# Fitting a nanobody to the helices of a phage protein

A leucine sits among the charged side chains on one helical face of a DNA binding protein from an unclassified Caudoviricetes phage. It offers a greasy foothold on a largely polar surface, and the nanobody followed here is modelled right on top of it.

The target sequence: MSEQTPYPQNRRLADARDDILTVHEFLDWCESQDIVLATPDDRDRLVKISEDTVTLVERSFGIDSAAVEAERRAMLESLRRPA

The starting nanobody (VHH): QVQLVESGGGSVQAGGSLRLSCAASGQTSSLKSVGWFRQAPGKEREGVAALFLRYDVPYYADSVKGRFTVSLDNAKNTVYLQMNSLKPEDTALYYCAASTKYSRRGILEDDYDYWGQGTQVTVSA

Computed backbone of the complex, before any changes:
Amino acid sequence: MSEQTPYPQNRRLADARDDILTVHEFLDWCESQDIVLATPDDRDRLVKISEDTVTLVERSFGIDSAAVEAERRAMLESLRRPA
Amino acid sequence: QVQLVESGGGSVQAGGSLRLSCAASGQTSSLKSVGWFRQAPGKEREGVAALFLRYDVPYYADSVKGRFTVSLDNAKNTVYLQMNSLKPEDTALYYCAASTKYSRRGILEDDYDYWGQGTQVTVSA
């Protein structure tokens, strides 16, 4: 159960990065066509998503973007001494 | 607004190495990629390499693949272009550019919104 790999979220991100980039290219194309992502509100009116696109795409790959950032901060701390 | 400043250009003999730097300042959190372009005298500017910053995915023109390496130092907001096995044909003014888009197909000048001033690389035979 307990797996002690350093920086597991960044590992997942690295493993999926080509697929993640393909999704981002599609979304950039959507934006160029004035196509947006929206979800229905309580009254079935479509509302543009408020979630950041990076967070959304990474979540769809099972990746927690906040955890990626925290791991990167820890990586940086482990490689250098603070001044 | 983003400012890009290149450095590290110079003269070397064929077979030598140089490392170019591109330091970014300003509103850098919106940047998704950094590209390197070059323009030789009398030629059109061409894409050389690019890096997708968050995913650390590099992209290279065929003419430099295996010889050039692009990398990022997050702590310094600096992207590097390591150029090995340089040839006289690599002589050019090298530009750093930055984009707010992910585009893996080609290193296309039109996708880049911010540009540095250029740094000269001269490779003598």

All structures and binding effects described here come from computer prediction, not from experiments. Residues are numbered sequentially along each chain, not by an antibody scheme.

That leucine is the target's Leu21, and the binder's CDR2 loop covers it with Phe52, Tyr55 and Val57. In the same loop, Arg54 pairs with target Glu58 and Glu69, while Tyr102 in CDR3 rests against target His24. A script chooses the mutations, and each variant is built on and compared with the baseline, the best design so far.

## Variant 1: R54V/D56E

With R54V/D56E, both in CDR2, predicted binding is greatly reduced. In the baseline, binder Arg54 forms salt bridges with target Glu58 and Glu69, lies against target Val54 and has a backbone hydrogen bond to target Arg72. Binder Asp56 has one to target Arg17.

The variant cannot be placed reliably on the target. A short, neutral valine could not keep the salt bridges, which is a likely cause, although D56E may contribute.

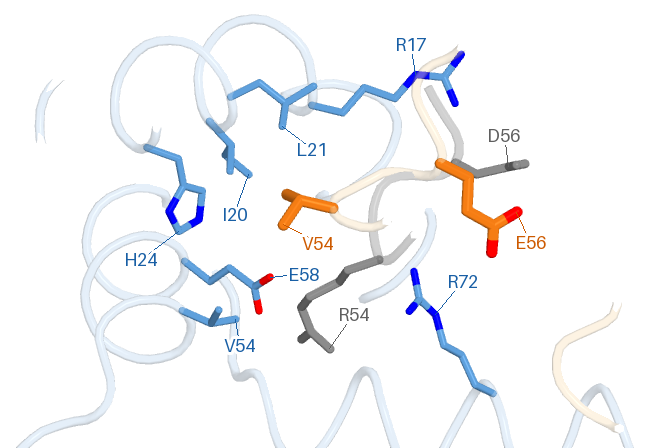
R54V/D56E laid onto the baseline pose, with old side chains in gray, new ones in orange and target residues, including Arg17, Glu58 and Arg72, in blue. The close-ups each come from a single predicted structure, whose polar contacts are dashed; some don't hold up in repeat predictions, and the text doesn't count them.

## Variant 2: R54K/Y102F

R54K/Y102F is a far poorer predicted binder, with no dependable pose. Both mutations look mild: lysine keeps the positive charge facing the target's glutamates, and phenylalanine keeps the ring that meets target His24. Lysine, however, lacks arginine's broad guanidinium group, which may be needed to engage Glu58 and Glu69 together. The lost tyrosine hydroxyl could also matter.

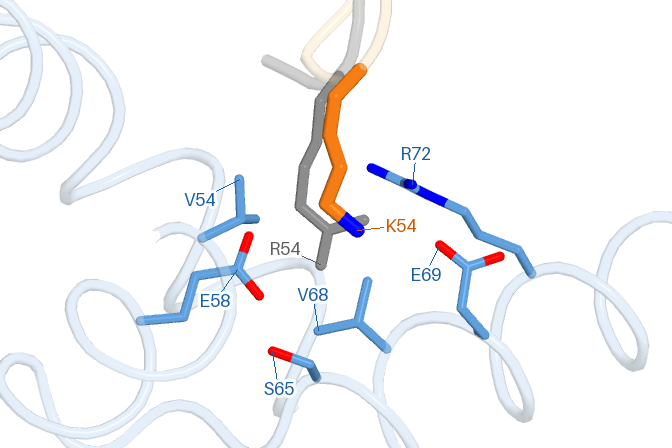
R54K beside target Val54, Glu58, Glu69 and Arg72.

## Variant 3: R54D/R104K

The pair R54D/R104K is predicted to bind much more weakly, and no convincing complex emerges. Binder Arg104, in CDR3, has no consistent target contact in this baseline, so suspicion falls on the aspartate. It would bring a negative charge to target Glu58 and Glu69, probably turning attraction into repulsion.

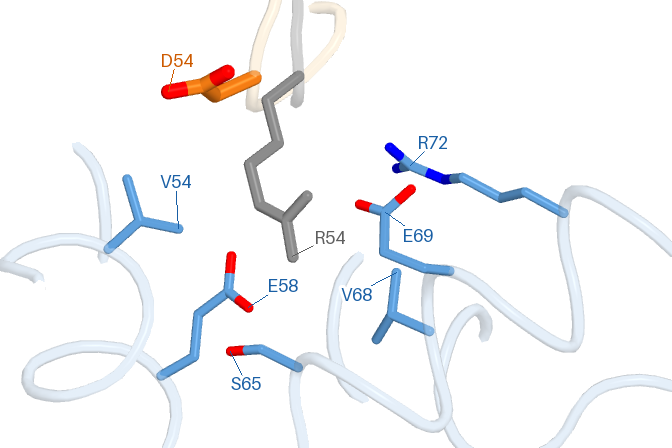
R54D superimposed on the baseline pose, near target Glu58, Glu69 and Arg72.

## Variant 4: F52E/Y55D

Predicted binding is sharply reduced by F52E/Y55D. In the baseline, binder Phe52 leans on target Leu21. Binder Tyr55 nestles among target Leu13, Arg17, Ile20 and Leu21 and hydrogen-bonds to His24 and Glu58.

With both rings replaced by acids, the nanobody's position becomes uncertain. Carboxylates are costly to remove from water and presumably make poor cover for this hydrophobic patch.

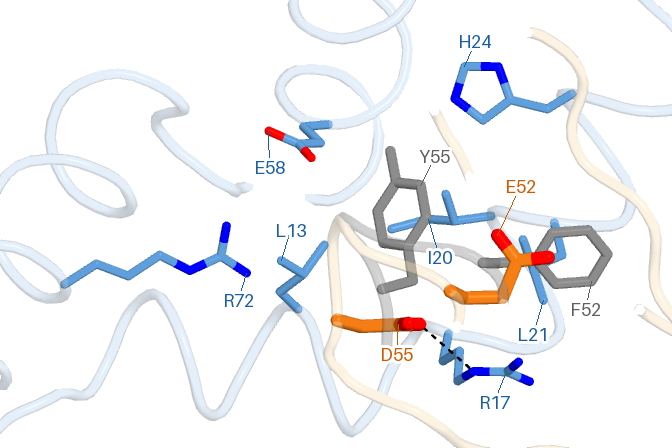
F52E/Y55D with target Leu13, Arg17, Ile20, Leu21, His24 and Glu58.

## Variant 5: K32R/F52I

K32R/F52I is a better predicted binder. Binder Ile52 sits against target Leu21 as the phenylalanine did, so a branched aliphatic side chain can serve here. In CDR1, Arg32 just grazes target Val54, where the lysine had no lasting contact.

These small differences do not reveal which mutation helps. Both are carried into the new baseline, in which the binder's Tyr102 and Arg104 also engage the target more fully.

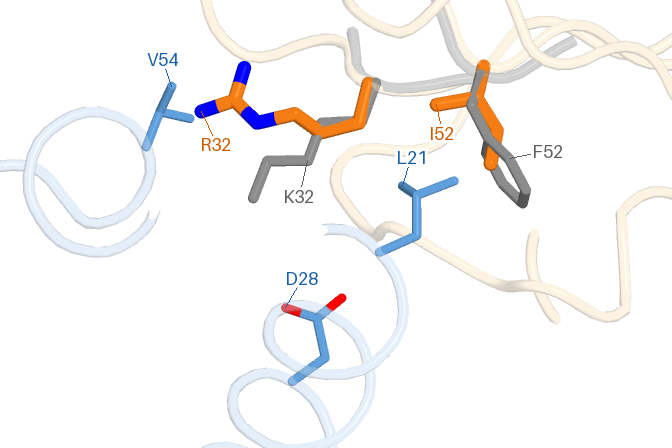
K32R/F52I with target Leu21, Asp28 and Val54.

## Variant 6: R54K/R104Y

Combining R54K/R104Y leaves predicted binding greatly reduced. Binder Arg104 now has something to lose: it lies along target Leu21 and Glu25 and hydrogen-bonds to Thr22 and the backbone of Asp18. The variant has no trustworthy pose, and either substitution could be responsible. As in variant 2, keeping a positive charge at binder position 54 does not by itself preserve the complex.

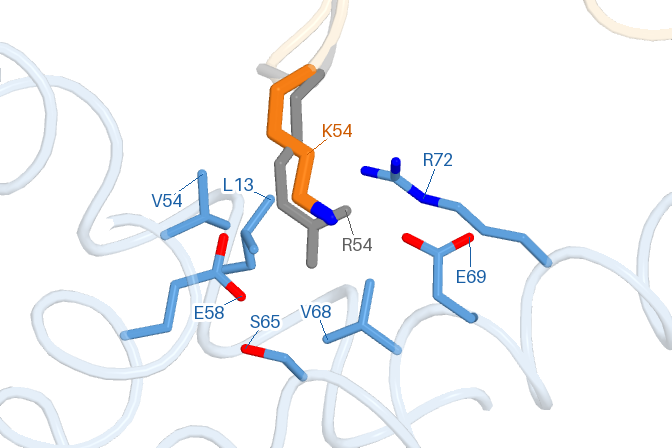
R54K laid onto the baseline pose, among target Val54, Glu58, Glu69 and Arg72.

## Variant 7: R32L/R54Y

The R32L/R54Y variant is predicted to bind far more weakly, and its placement is unresolved. Binder Arg32 only brushes target Val54, whereas binder Arg54 holds the salt bridges to Glu58 and Glu69. Tyrosine can donate a hydrogen bond but offers no positive charge, making R54Y the likelier cause.

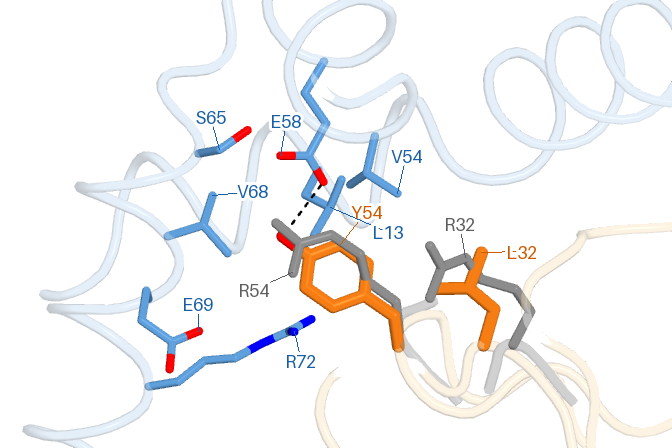
R32L/R54Y with target Leu13, Val54, Glu58 and Glu69.

## Variant 8: R32M/Y55W

R32M/Y55W gives a poorer predicted binder. Binder Met32 settles against target Val54, and Trp55 still covers target Leu13, Arg17, Ile20 and Leu21, adding a hydrogen bond to the Leu13 backbone. But the tyrosine's hydrogen bonds to target His24 and Glu58 disappear, as do the backbone bonds from binder positions 55 and 56 to target Arg17. The larger ring seems to satisfy the greasy part of the site at the expense of the polar part.

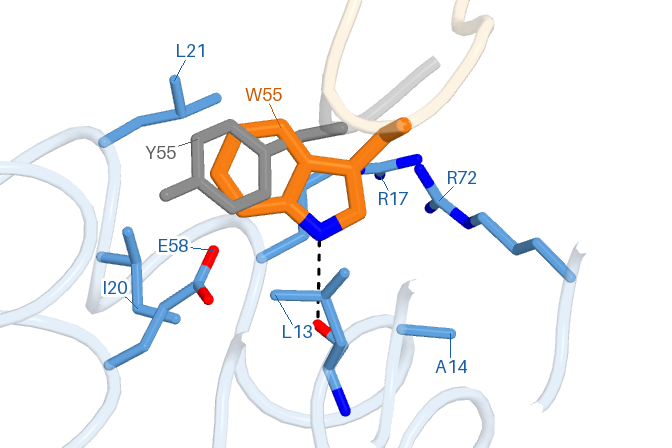
Y55W among target Leu13, Arg17, Ile20, Leu21 and Glu58.

## Variant 9: R54V/Y102Q

For R54V/Y102Q, predicted binding is strongly reduced. Baseline Tyr102 touches target Leu21, His24 and Val54, with a backbone hydrogen bond to Asp28. Glutamine gives up that ring, while valine removes the binder's partner for target Glu58 and Glu69. No reliable pose remains, plausibly because CDR2 and CDR3 lose their grip together.

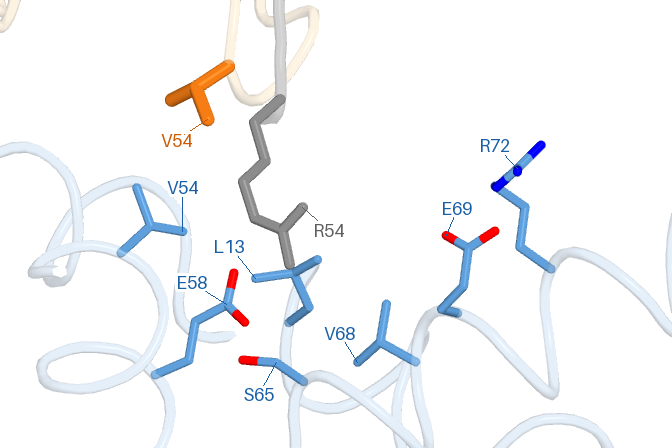
R54V near target Val54, Glu58, Glu69 and Arg72.

## Variant 10: S99A/Y102W

With S99A/Y102W in CDR3, the nanobody is predicted to bind more tightly. Binder Trp102 keeps the contacts with target Leu21 and His24 and the backbone bond to Asp28. It now also lies against Asp28 and hydrogen-bonds to His24, something its indole NH is suited to do.

Binder Val57 loses touch with target Leu21, and binder position 99 has no regular contact before or after. Tryptophan is thus the more plausible source of the gain, though it is not tested alone. Both mutations join the baseline.

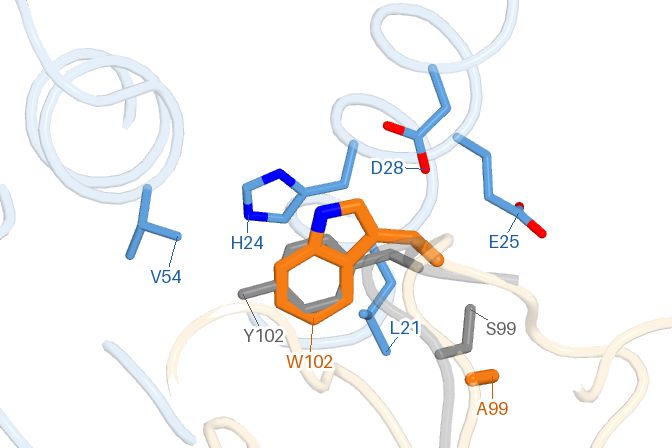
S99A/Y102W with target Leu21, His24, Glu25 and Asp28.

## Variant 11: R54S/R104G

R54S/R104G makes a much poorer predicted binder. Binder Ser54 retains only the backbone bond to target Arg72, and Gly104 merely skims target Asp28, giving up the arginine's network from Asp18 to Glu25.

The nanobody shifts, pulling its Ile52 off target Leu21 and its Tyr55 off target His24. Binder Arg32 finds a salt bridge with target Asp52 and a hydrogen bond to Thr55, apparently too little compensation.

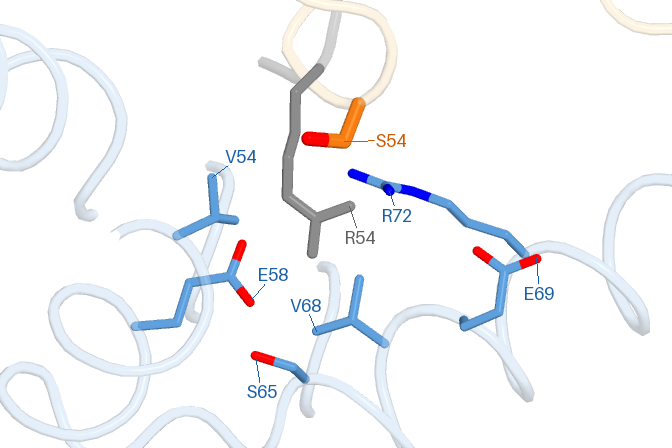
R54S beside target Glu58, Glu69 and Arg72.

## Variant 12: V57P/S103R

Predicted binding is greatly reduced with V57P/S103R. Locally, little looks amiss. Binder Pro57 keeps the valine's contact with target Arg17 and adds a backbone hydrogen bond. Binder Arg103 presses on target Glu25, which the serine hardly reached, and forms a salt bridge with Asp28.

The neighbours pay, however. Binder Arg104 loses its salt bridge to target Glu25 and its bond to the Asp18 backbone, and Trp102 no longer lies against Asp28. The new arginine may disturb CDR3, or proline may strain CDR2.

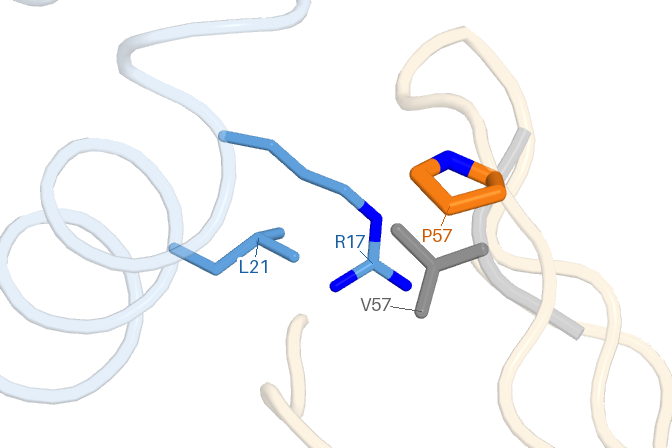
V57P with target Arg17 and Leu21.

## Variant 13: W102Y/S103Y

W102Y/S103Y is predicted to bind more weakly. Binder Tyr102 still meets target Leu21 and His24 but lacks the tryptophan's hydrogen bond to His24 and its packing against Asp28. Binder Tyr103, for all its bulk, only grazes target Glu25, as the serine did. This mirrors variant 10 and supports a preference for tryptophan.

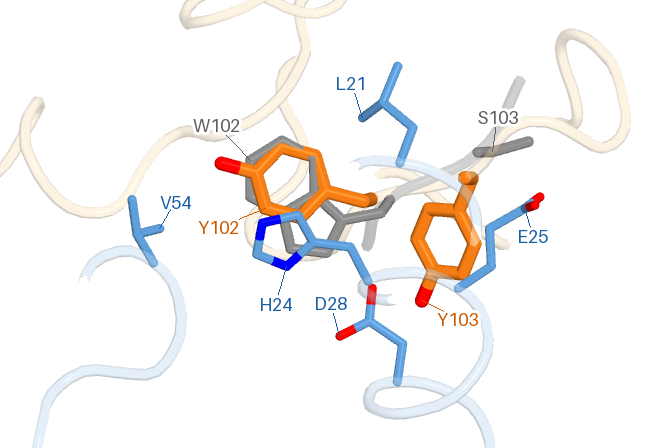
W102Y/S103Y with target Leu21, His24, Glu25 and Asp28.

## Variant 14: L31I/D111N

With L31I/D111N, predicted binding is improved. Neither binder position, 31 in CDR1 or 111 in CDR3, touches the target consistently before or after, so their contacts do not explain the result. A change in loop shape, or less negative charge near an acidic target, might contribute. Both mutations are kept in the new baseline.

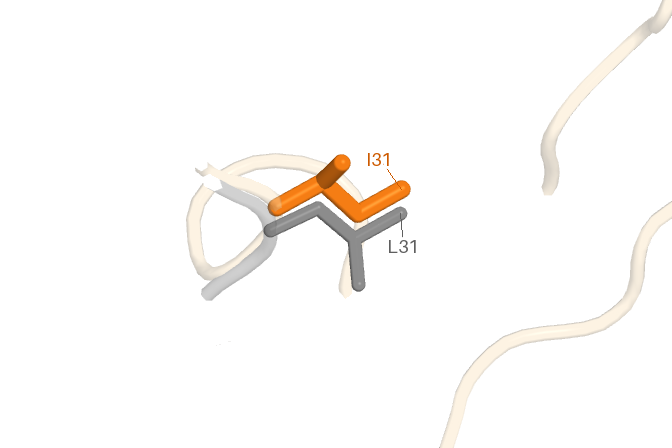
L31I, with no target residue close enough to be drawn.

## Variant 15: W102F/S103M

The W102F/S103M variant is a far poorer predicted binder. Binder Phe102 covers target Leu21, His24 and Val54 as the baseline tryptophan does, but loses the hydrogen bonds to His24 and Asp28. Binder Met103 lacks even the serine's faint contact with target Glu25.

Next door, Arg104 loses its backbone-mediated bonds with target Asp18 and Glu25. Ring packing alone appears insufficient to hold CDR3 in place, though the methionine may share the blame.

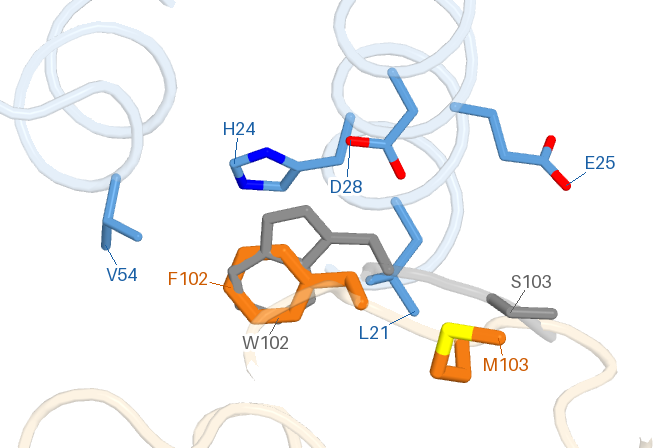
W102F/S103M with target Leu21, His24, Glu25, Asp28 and Val54.

## Variant 16: Y55F/R104S

Y55F/R104S leaves predicted binding sharply reduced. Binder Phe55 stays on the hydrophobic patch, but without a hydroxyl it cannot hydrogen-bond to target His24 or Glu58. The backbone bonds from binder positions 55 and 56 to target Arg17 also vanish.

Binder Ser104 hydrogen-bonds to target Glu25, yet gives up the salt bridge and the reach to Asp18, Leu21 and Thr22. Both losses probably count.

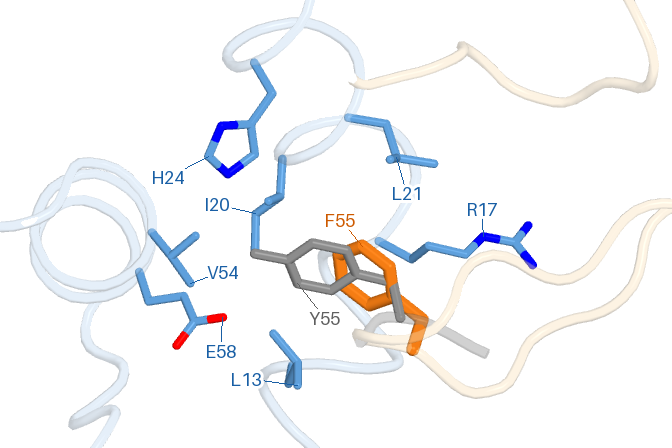
Y55F among target Leu13, Arg17, Ile20, Leu21, His24 and Glu58.

## Variant 17: R54Y/R104F

With R54Y/R104F, the nanobody is predicted to bind much more weakly. Both rings find plenty to touch. Binder Tyr54 lies among target Leu13, Val54, Val68 and Arg72 and hydrogen-bonds to Glu58, while binder Phe104 spreads over target Leu21, His24, Glu25 and Asp28.

Gone are the salt bridges to target Glu25, Glu58 and Glu69, and binder Ile52 and Trp102 lift off Leu21. Broad packing seems a poor substitute for charge pairing here.

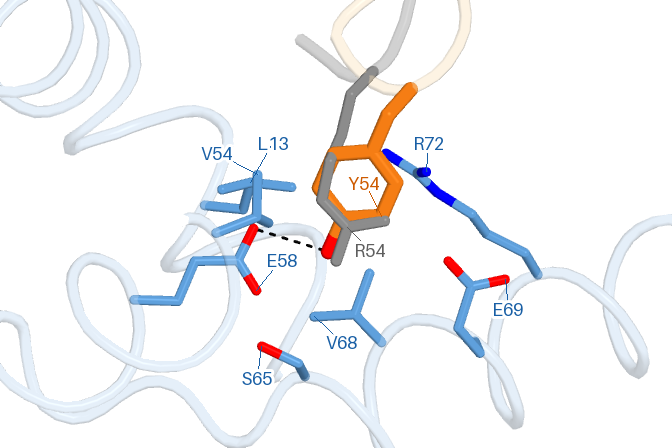
R54Y with target Leu13, Val54, Glu58, Val68 and Arg72.

## What this target wants

The best design overall is variant 14. It carries L31I/K32R/F52I/S99A/Y102W/D111N, has a confidently modelled interface and is a far better predicted binder than the starting nanobody.

Its sequence: QVQLVESGGGSVQAGGSLRLSCAASGQTSSIRSVGWFRQAPGKEREGVAALILRYDVPYYADSVKGRFTVSLDNAKNTVYLQMNSLKPEDTALYYCAAATKWSRRGILEDNYDYWGQGTQVTVSA

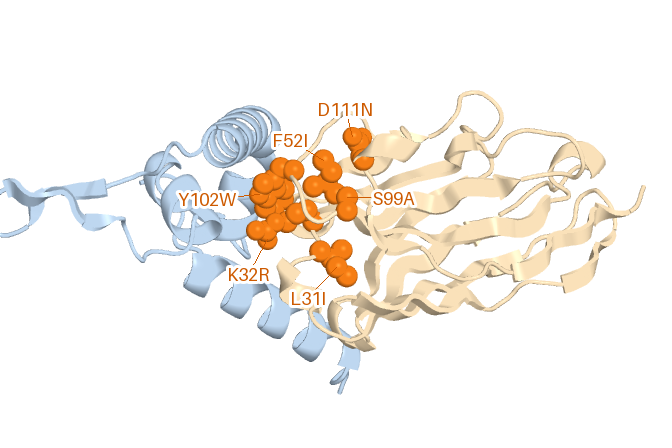
The whole final complex, with the target in pale blue, the binder in pale orange and side chains that differ from the start as orange spheres.

The predictions favor hydrophobic cover for target Leu21, supplied in part by binder Ile52, together with aromatic side chains that also form hydrogen bonds. Tyrosine suits binder position 55, where it links target His24 and Glu58. Tryptophan suits position 102, where it also bonds to His24.

Around that core, they favor well-placed positive charges. Binder Arg54 pairs with target Glu58 and Glu69 despite the nearby target Arg72, binder Arg104 pairs with target Glu25, and binder Lys101 adds a salt bridge to target Glu31.

Because the mutations come in pairs, these preferences are inferences. The most consistent is for arginine at binder position 54, since every variant replacing it, even with lysine, is a far poorer predicted binder. The predictions also argue against acids on the hydrophobic patch, rings that give up the hydrogen bonds at binder positions 55 and 102, replacements for Arg104, and bulky side chains at position 103.